# Design review: a minibinder against a CdiI immunity protein domain

The target was the CdiI immunity protein domain-containing protein from Longimicrobium terrae.

Target sequence: MDVRLDSGPGSAFNHSRQRPCMYLTQLSSADQDVAFRCLRAIYEGPFLDEFDFQTRTGVERGRLPALLERWPAADDMDDEGDDALLISNAMNEIANGVRLTDEEWRRWFGDLPREAVGASLMRWRELRDRS

Starting binder sequence: MKEEYKEAVEILKEQAKELKKKIKEVPKIFRENLDFKLKKMEIYIDSSLDSEDPEEAVLRASKLSEYILDEIEYIIENLEKGKLSYYKEYLEE

A model of the two together, with the target as the first chain:
Amino acid sequence: MDVRLDSGPGSAFNHSRQRPCMYLTQLSSADQDVAFRCLRAIYEGPFLDEFDFQTRTGVERGRLPALLERWPAADDMDDEGDDALLISNAMNEIANGVRLTDEEWRRWFGDLPREAVGASLMRWRELRDRS
Amino acid sequence: MKEEYKEAVEILKEQAKELKKKIKEVPKIFRENLDFKLKKMEIYIDSSLDSEDPEEAVLRASKLSEYILDEIEYIIENLEKGKLSYYKEYLEE
Repeated sequence: MDVRLDSGPGSAFNHSRQRPCMYLTQLSSADQDVAFRCLRAIYEGPFLDEFDFQTRTGVERGRLPALLERWPAADDMDDEGDDALLISNAMNEIANGVRLTDEEWRRWFGDLPREAVGASLMRWRELRDRS
Repeated sequence: MKEEYKEAVEILKEQAKELKKKIKEVPKIFRENLDFKLKKMEIYIDSSLDSEDPEEAVLRASKLSEYILDEIEYIIENLEKGKLSYYKEYLEE
């Protein structure tokens, strides 16, 4: 008995892309590391309590452990786009939002220049816009 | 909706309109996250009347207003001090 797949005329029509996926592996290793450090800083650091975290990022703090565990393949299974949004928002909060002191910066980012986070964010957005 | 939150909601609506104008004071490359926060603020405002927790909705909208203003001030301050040199490759007229 030959089992055939349905070849309905609308099969290609059902292949709608609801949202482009952003893939971290298309960033340089350096930019991936910057994004990772930003996520760890807002997750583990003293900068955002639970209320502020949700309010600023739009995503619950509890989502981060799974995202960080999959790094850098974190966003390849992101059906809702929440991981990509959280990655972008984490970099923005470090660059423009939470205003780390020099001591806090050194702890979480070492000798990385402060402008490096903003630069990595721009490259992430550029990749997103070309994909 | 509870009467004690109606005045706060009206104030927040006015603040959101003002913030929309203020966001245009920074270059376009900095607006994405500001617009994201403003959209969230507007959602909290619009849903507050029917929310199971109107106090939380109003508080989150108010905090988003504070975050947006603080971020705008920080970006403008750093632009004036020449500290955002990476933006020069991404500026629009």

All structures and binding effects here were computed rather than measured, and the predictions may be mistaken.

## Trial 1

Tyr67Phe and Tyr86Gly together were predicted to be helpful, and this variant replaced the starting design as the template, the best design so far and the base for further mutations. In binder helix 3, Phe67 gave up the tyrosine's hydrogen bond to target Asp52 but lay against Asp52, Thr55 and Arg56. In helix 4, Gly86 lost nearly all the tyrosine's packing on target Glu115, Gly118, Ala119 and Met122. Meanwhile, binder Glu56 and Lys63 reached target Phe51, and Lys63 formed a salt bridge with Asp52. These gains may have outweighed the losses, though neither mutation could be credited alone.

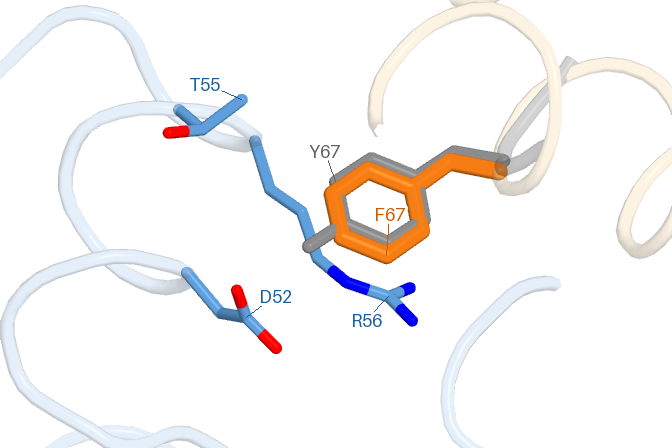
Tyr67Phe, with the old side chain in gray, the new one in orange, and target Asp52, Thr55 and Arg56 in blue. Each close-up shows one of several predicted models, with close polar atoms joined by dashes; a bond that most other predictions lack is treated as absent in the text.

## Trial 2

Leu64Ile with Phe67Tyr scored below the template. Both sat in helix 3, where Ile64 still touched target Thr55 and Tyr67 recovered its hydrogen bond to Asp52. However, target Phe51 lost its contact with binder Glu56 and its backbone hydrogen bond with binder Arg60. The β-branched isoleucine or the restored hydroxyl may have nudged the helix.

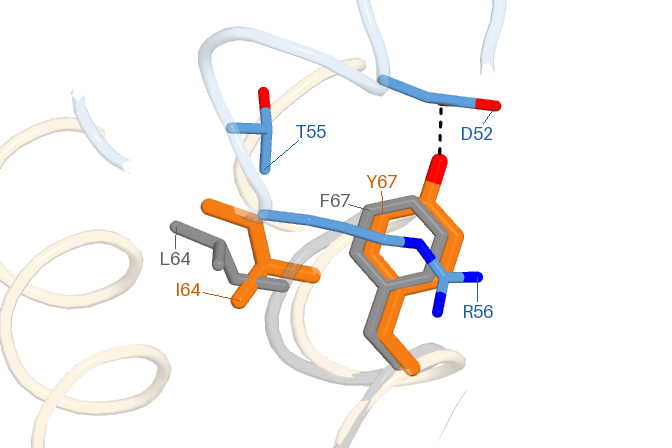
Phe67Tyr and Leu64Ile beside target Asp52, Thr55 and Arg56.

## Trial 3

The predicted effect of Tyr44Phe and Tyr90Phe was negative. Each removed a hydroxyl. In helix 2, this cost binder residue 44 its hydrogen bond to target Gln54 and left it without a lasting partner. In helix 4, Phe90 rested on target Met122 and Glu126 as the tyrosine had, making position 44 the likelier cause.

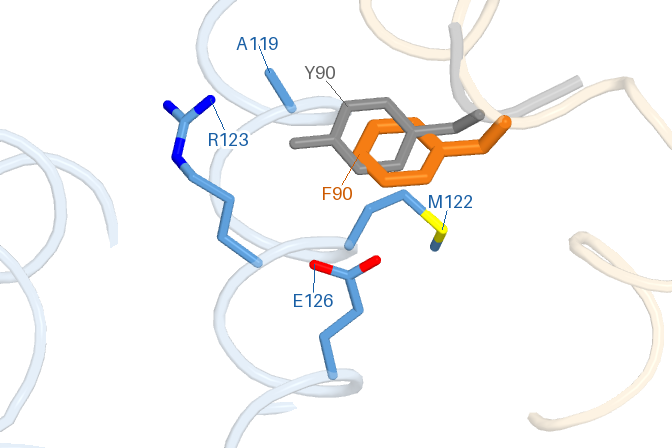
Tyr90Phe near target Ala119, Met122, Arg123 and Glu126.

## Trial 4

Asn33Val and Tyr90Gln were predicted to be harmful. Binder Asn33, in helix 2, had hydrogen-bonded to target Ser88, Asn89 and Arg125; valine occupied the site but had no polar group to offer. Gln90 only grazed target Met122, where the aromatic ring had covered both Met122 and Glu126. Either loss could have explained the result, despite new contacts elsewhere.

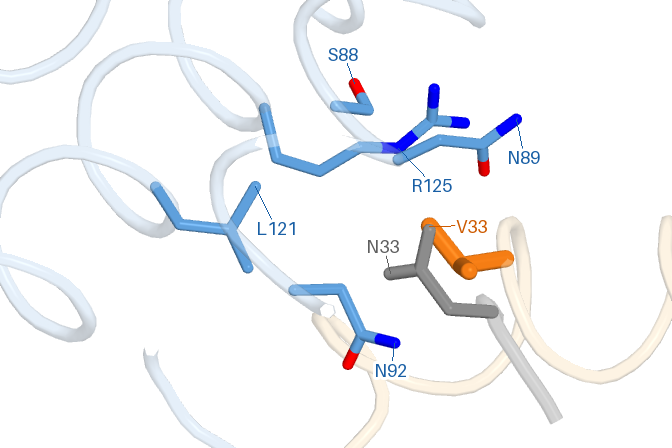
Asn33Val among target Ser88, Asn89, Asn92 and Arg125.

## Trial 5

Phe67Val, Glu89Lys and Tyr90Phe were predicted to be harmless but brought no gain, so the template stayed. The smaller Val67 touched only target Arg56, while binder Lys63 picked up packing against target Thr55, perhaps in compensation. In helix 4, residue 89 made no lasting target contact with either charge, and Phe90 preserved the ring's packing.

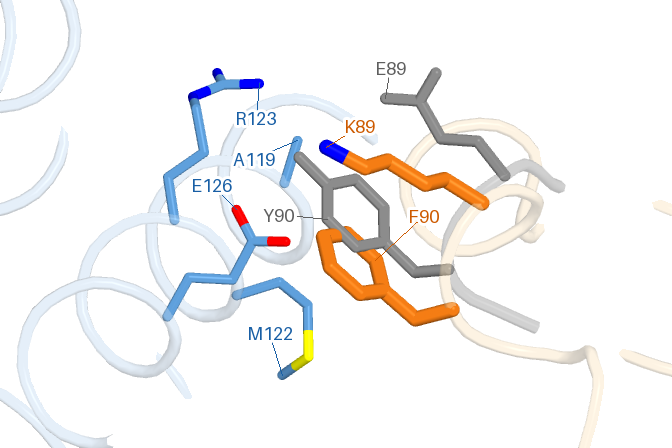
Tyr90Phe and Glu89Lys with target Met122, Arg123 and Glu126.

## Trial 6

Ile29Val, Phe67Val and Tyr90Phe scored about level with the template and were not kept. In helix 2, Val29 retained both the packing on target Met122 and the backbone hydrogen bond to Arg125, suggesting that isoleucine's extra carbon mattered little. Val67 again touched only target Arg56, and Phe90 again covered Met122 and Glu126.

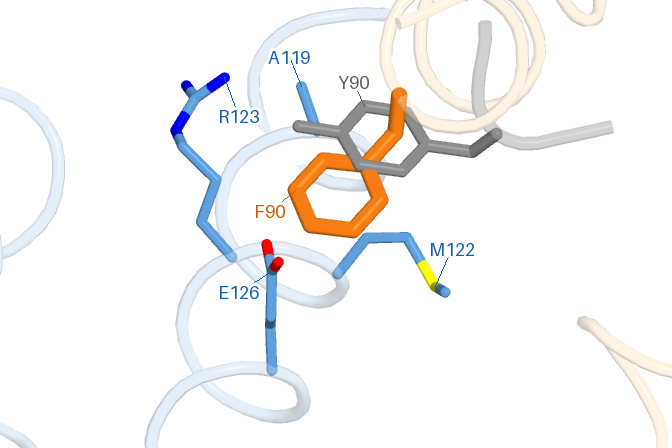
Tyr90Phe alongside target Ala119, Met122 and Glu126.

## Trial 7

Arg60Leu with Ser85Pro scored far below the template. From helix 3, binder Arg60 had lain against target Phe51 while hydrogen-bonding to its backbone and to Gln54 and Thr55. Leucine kept only the nonpolar contact. Binder residue 85, in helix 4, was marginal to the interface either way, so the lost hydrogen bonds seemed the main cost, although proline might also have disturbed its helix.

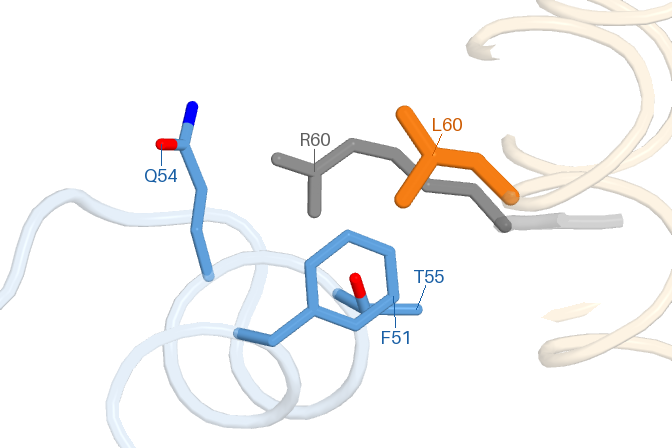
Arg60Leu facing target Phe51, Gln54 and Thr55.

## Trial 8

Arg60Val, Glu71Leu and Tyr90Val were predicted to be very harmful. The binder could not be placed reliably, so its new contacts were unknown. The mutations removed Arg60's hydrogen-bonding group, the helix 3 carboxylate that had bonded to target Asn92, and the ring over target Met122. Aliphatic side chains probably could not fill all these roles.

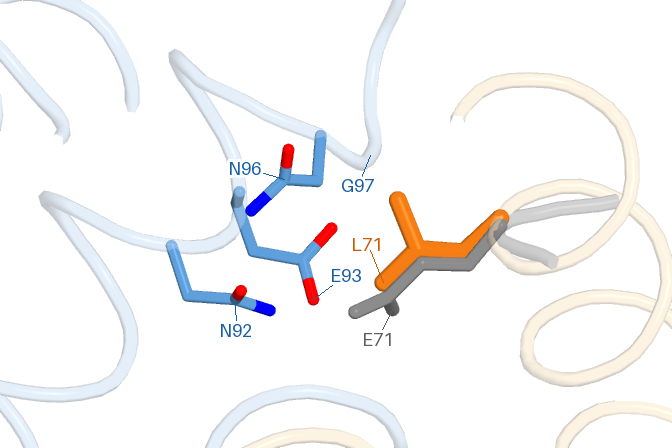
Glu71Leu laid onto the template's pose, near target Asn92, Glu93 and Asn96.

## Trial 9

For Glu56Leu, Tyr87His and Glu93Arg, the predicted effect was negative. Leu56 in helix 3 still met target Phe51, and His87 in helix 4 still met Gly118 and Met122. Arg93, at the binder's C-terminus, even added a salt bridge to target Glu126. The contacts did not explain the decline.

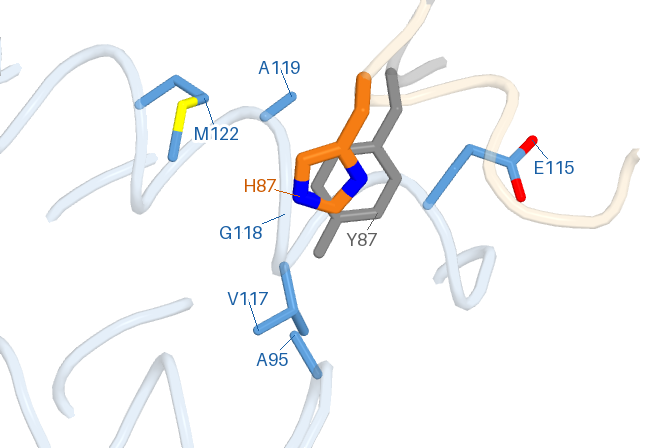
Tyr87His near target Ala95, Gly118, Ala119 and Met122.

## Trial 10

Arg60Phe and Ile75Tyr had a strongly negative predicted effect. Phe60 lay against target Phe51, Gln54 and Thr55 but could not reproduce arginine's hydrogen bonds. Farther along helix 3, Tyr75 added hydrogen bonds to target Asn92 and Asn96, yet salt bridges from binder Lys63 to target Asp52 and from binder Glu77 to target Arg99 disappeared. As with leucine, packing alone appeared insufficient at position 60.

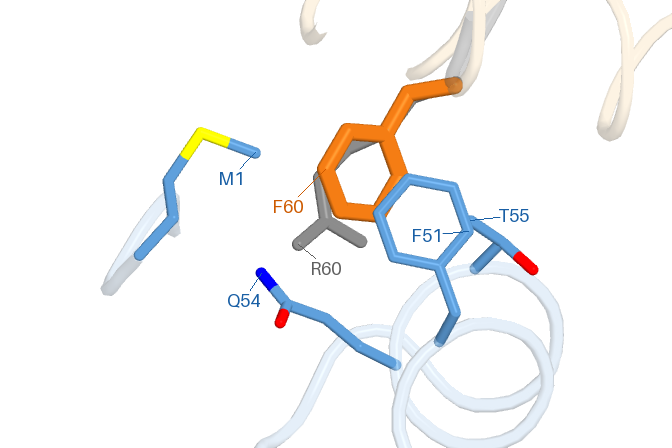
Arg60Phe beside target Phe51, Gln54 and Thr55.

## Trial 11

With Lys37Arg and Glu71Lys, the design scored far below the template, and no dependable binding arrangement emerged. In the template, Lys37 in helix 2 formed a salt bridge with target Glu93, while binder Glu71 sat near that same acid and hydrogen-bonded to target Asn92. Reversing the charge at 71 might have relieved a repulsion, but it may instead have crowded positive charges together. Neither mutation was isolated.

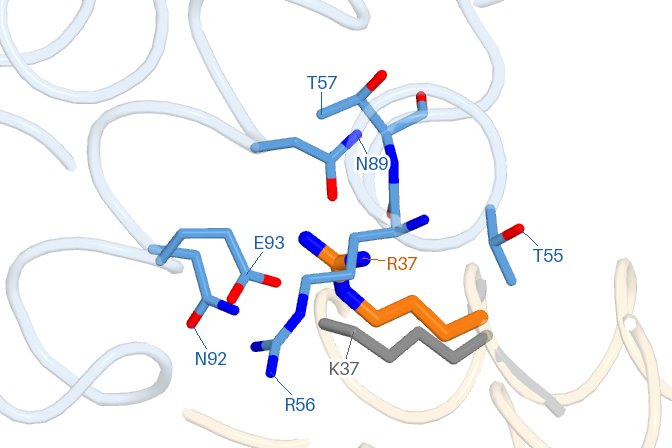
Lys37Arg laid onto the template's pose, with target Arg56, Asn89, Asn92 and Glu93.

## Trial 12

Phe36Asn, Lys37Glu and Glu71Asp were predicted to be severely harmful. Binder Phe36, in helix 2, had nestled against target Thr57, Leu85 and Asn89, whereas asparagine found no stable contact. Glu37 and Asp71 both paired with target Arg56, abandoning the salt bridge to Glu93 and the hydrogen bond to Asn92, respectively. The new ion pairs apparently could not make up for these losses.

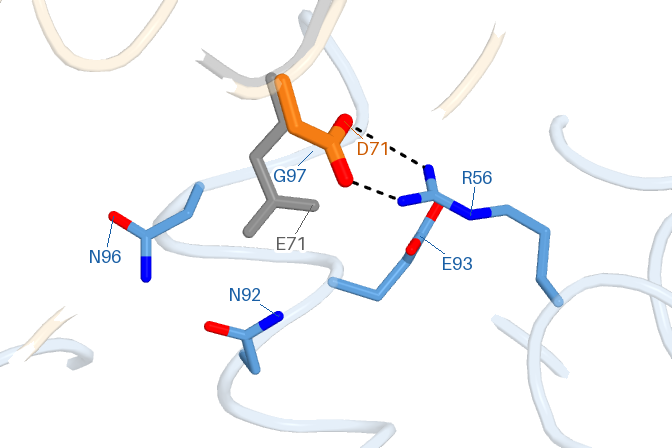
Glu71Asp among target Arg56, Asn92, Glu93 and Asn96.

## Trial 13

The predicted effect of Lys37His with Lys83Ile was strongly negative. Histidine, shorter than lysine and mostly neutral, lost the salt bridge to target Glu93 and bonded to the backbone of target Arg56 instead. Binder Lys83, in a loop, had only brushed target Glu115, and isoleucine lost that touch. Position 37 therefore looked the more probable cause.

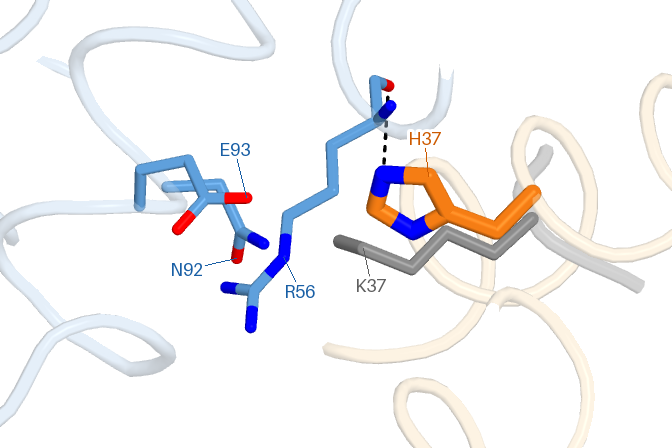
Lys37His with target Arg56, Asn92 and Glu93.

## Trial 14

Phe30Ile, Lys37Met and Lys63Tyr scored far below the template, and the modelled complex was too uncertain to interpret. Binder Phe30, in helix 2, had scarcely reached target Asn96, but Lys37 and Lys63 had formed salt bridges with target Glu93 and Asp52. Removing both positive charges plausibly left those acids without partners.

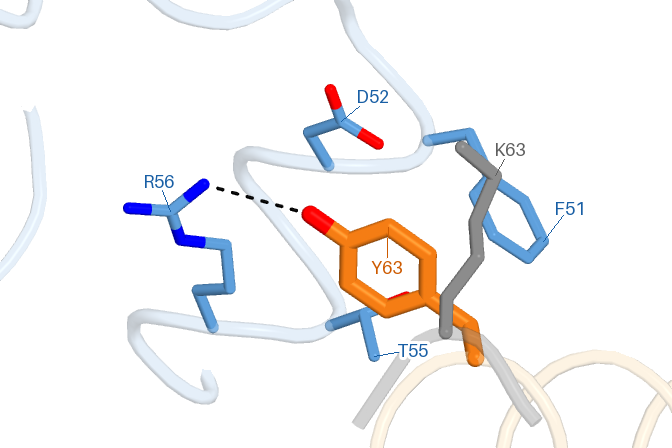
Lys63Tyr with target Phe51, Asp52, Thr55 and Arg56.

## Trial 15

Phe36His and Lys63Met were predicted to be very harmful. The smaller, more polar His36 ring kept target Leu85 but lost Thr57 and Asn89. In helix 3, Met63 packed against target Phe51 and Asp52 as lysine had, without the salt bridge. Roughly matching the old shapes seemed insufficient, though the two mutations' shares could not be separated.

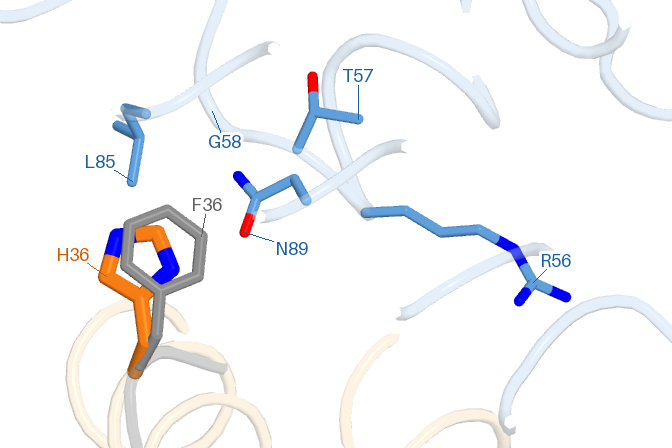
Phe36His near target Thr57, Leu85 and Asn89.

## Trial 16

Glu32Gln, Phe36Asn and Leu64Trp had a large negative predicted effect and left the binder without a trustworthy placement. In helix 2, Gln32 lacked the charge that had paired with target Arg125 and Arg128, and Asn36 lacked the hydrophobic ring. Tryptophan may also have been too bulky where binder Leu64 had met target Thr55. Any of these could have contributed.

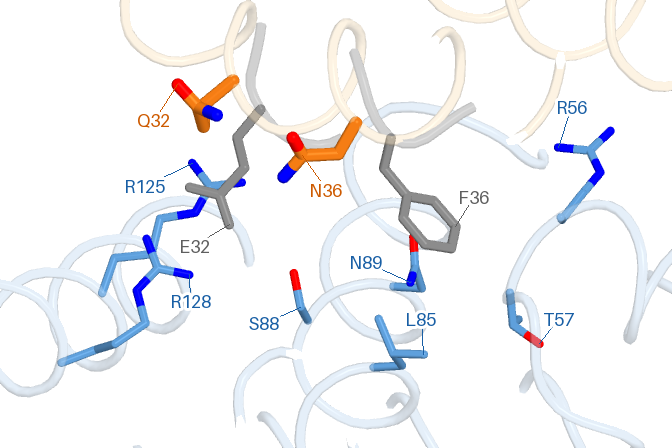
Phe36Asn and Glu32Gln laid onto the template's pose, near target Thr57, Leu85, Arg125 and Arg128.

## Trial 17

Lys40Gln, Phe67Tyr and Tyr90Phe were predicted to be harmless, leaving the template unchanged. In helix 2, Gln40 loosened its contact with target Gly58, while Phe90 kept its packing. Tyr67 regained its hydrogen bond to target Asp52 as binder Lys63 lost its salt bridge there, possibly an even trade. Tyrosine thus seemed tolerable at 67, which cast some suspicion on Leu64Ile in trial 2.

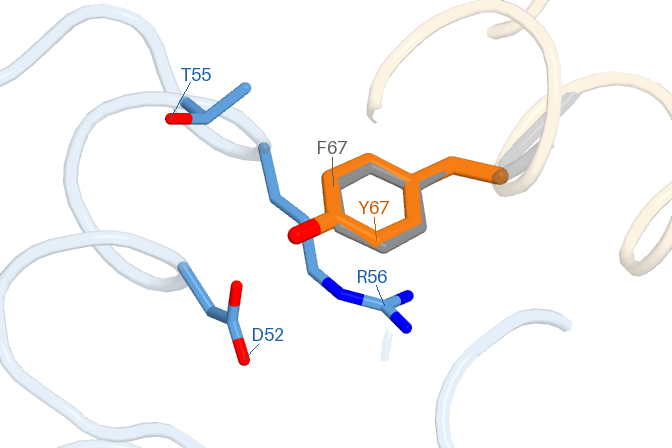
Phe67Tyr facing target Asp52, Thr55 and Arg56.

## Trial 18

The combination of Lys37Arg, Glu56Ala and Phe67Leu scored far below the template. Arg37 kept the salt bridge to target Glu93 but brought its positive charge close to target Arg56. Binder Ala56 hardly reached target Phe51, and Leu67 touched only target Arg56. Since valine had been tolerated at 67 with similarly reduced packing, repulsion at 37 was a plausible, though unproven, cause.

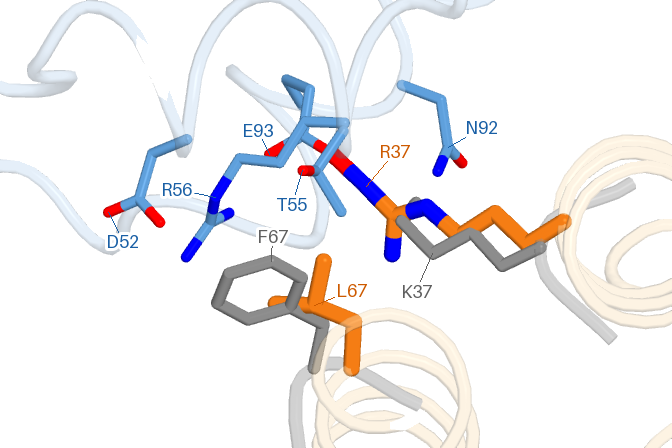
Phe67Leu and Lys37Arg with target Asp52, Thr55, Arg56 and Glu93.

## Trial 19

Phe67Val, Glu89Lys and Glu93Gln scored above the template, and all three were kept. Val67 again touched only target Arg56, with binder Lys63 packing on Thr55. Lys89 lightly touched target Glu126, and binder Gln93 made no lasting contact. The neutral variant of trial 5 differed only in having Phe90 and Glu93, so the gain appeared to depend on keeping Tyr90, introducing Gln93, or both. Tyr90 hydrogen-bonded to target Glu126 here, and a less acidic binder tail may also have suited that glutamate.

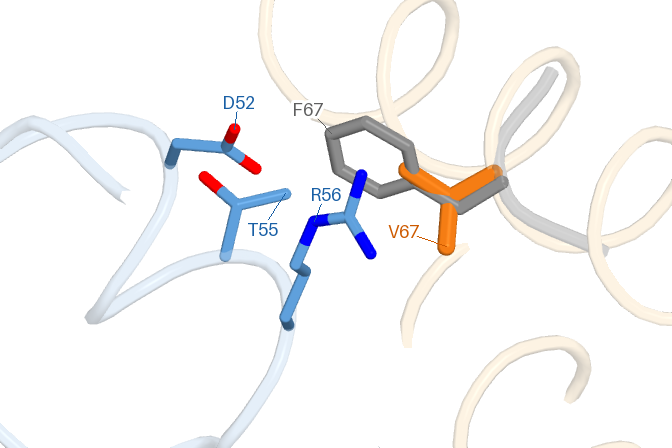
Phe67Val beside target Asp52, Thr55 and Arg56.

## The final design

The trial 19 variant was the best overall and scored above the starting design. It carried Tyr67Val, Tyr86Gly, Glu89Lys and Glu93Gln, accumulated through trials 1 and 19, and its predicted interface was confident.

Final binder sequence: MKEEYKEAVEILKEQAKELKKKIKEVPKIFRENLDFKLKKMEIYIDSSLDSEDPEEAVLRASKLSEVILDEIEYIIENLEKGKLSGYKKYLEQ

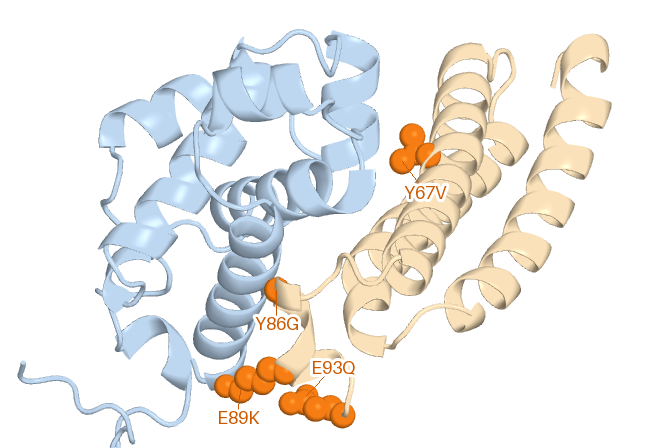
The whole final complex, with the target in pale blue, the binder in pale orange and the side chains that differ from the start as orange spheres.

## What this target wants from a binder

The predictions favored preserving the central contacts of binder helices 2 and 3, although mutations always came in groups and individual roles were inferred. The most consistent evidence supported Arg60, which donated hydrogen bonds around target Phe51, Gln54 and Thr55; Lys37, which paired with target Glu93; and Phe36, which laid a hydrophobic ring on target Thr57 and Leu85. Every variant that changed one of these scored far below its template.

Around them, the predictions favored hydrogen-bonding side chains at binder Asn33, Tyr44 and Glu71, and, less certainly, an acid at 32 facing target Arg125 and Arg128, lysine at 63 facing Asp52, and leucine at 64. In helix 4, they favored an aromatic ring at 90 over target Met122, and possibly less negative charge near target Glu126. Binder position 67 accepted valine, phenylalanine or tyrosine, 29 accepted valine, and 86 did not need its ring.

The changes to avoid, by these predictions, were nonpolar replacements for Arg60, polar replacements for Phe36, and substitutions of Lys37, even by arginine. New salt bridges or hydrogen bonds elsewhere did not rescue designs that gave up those side chains.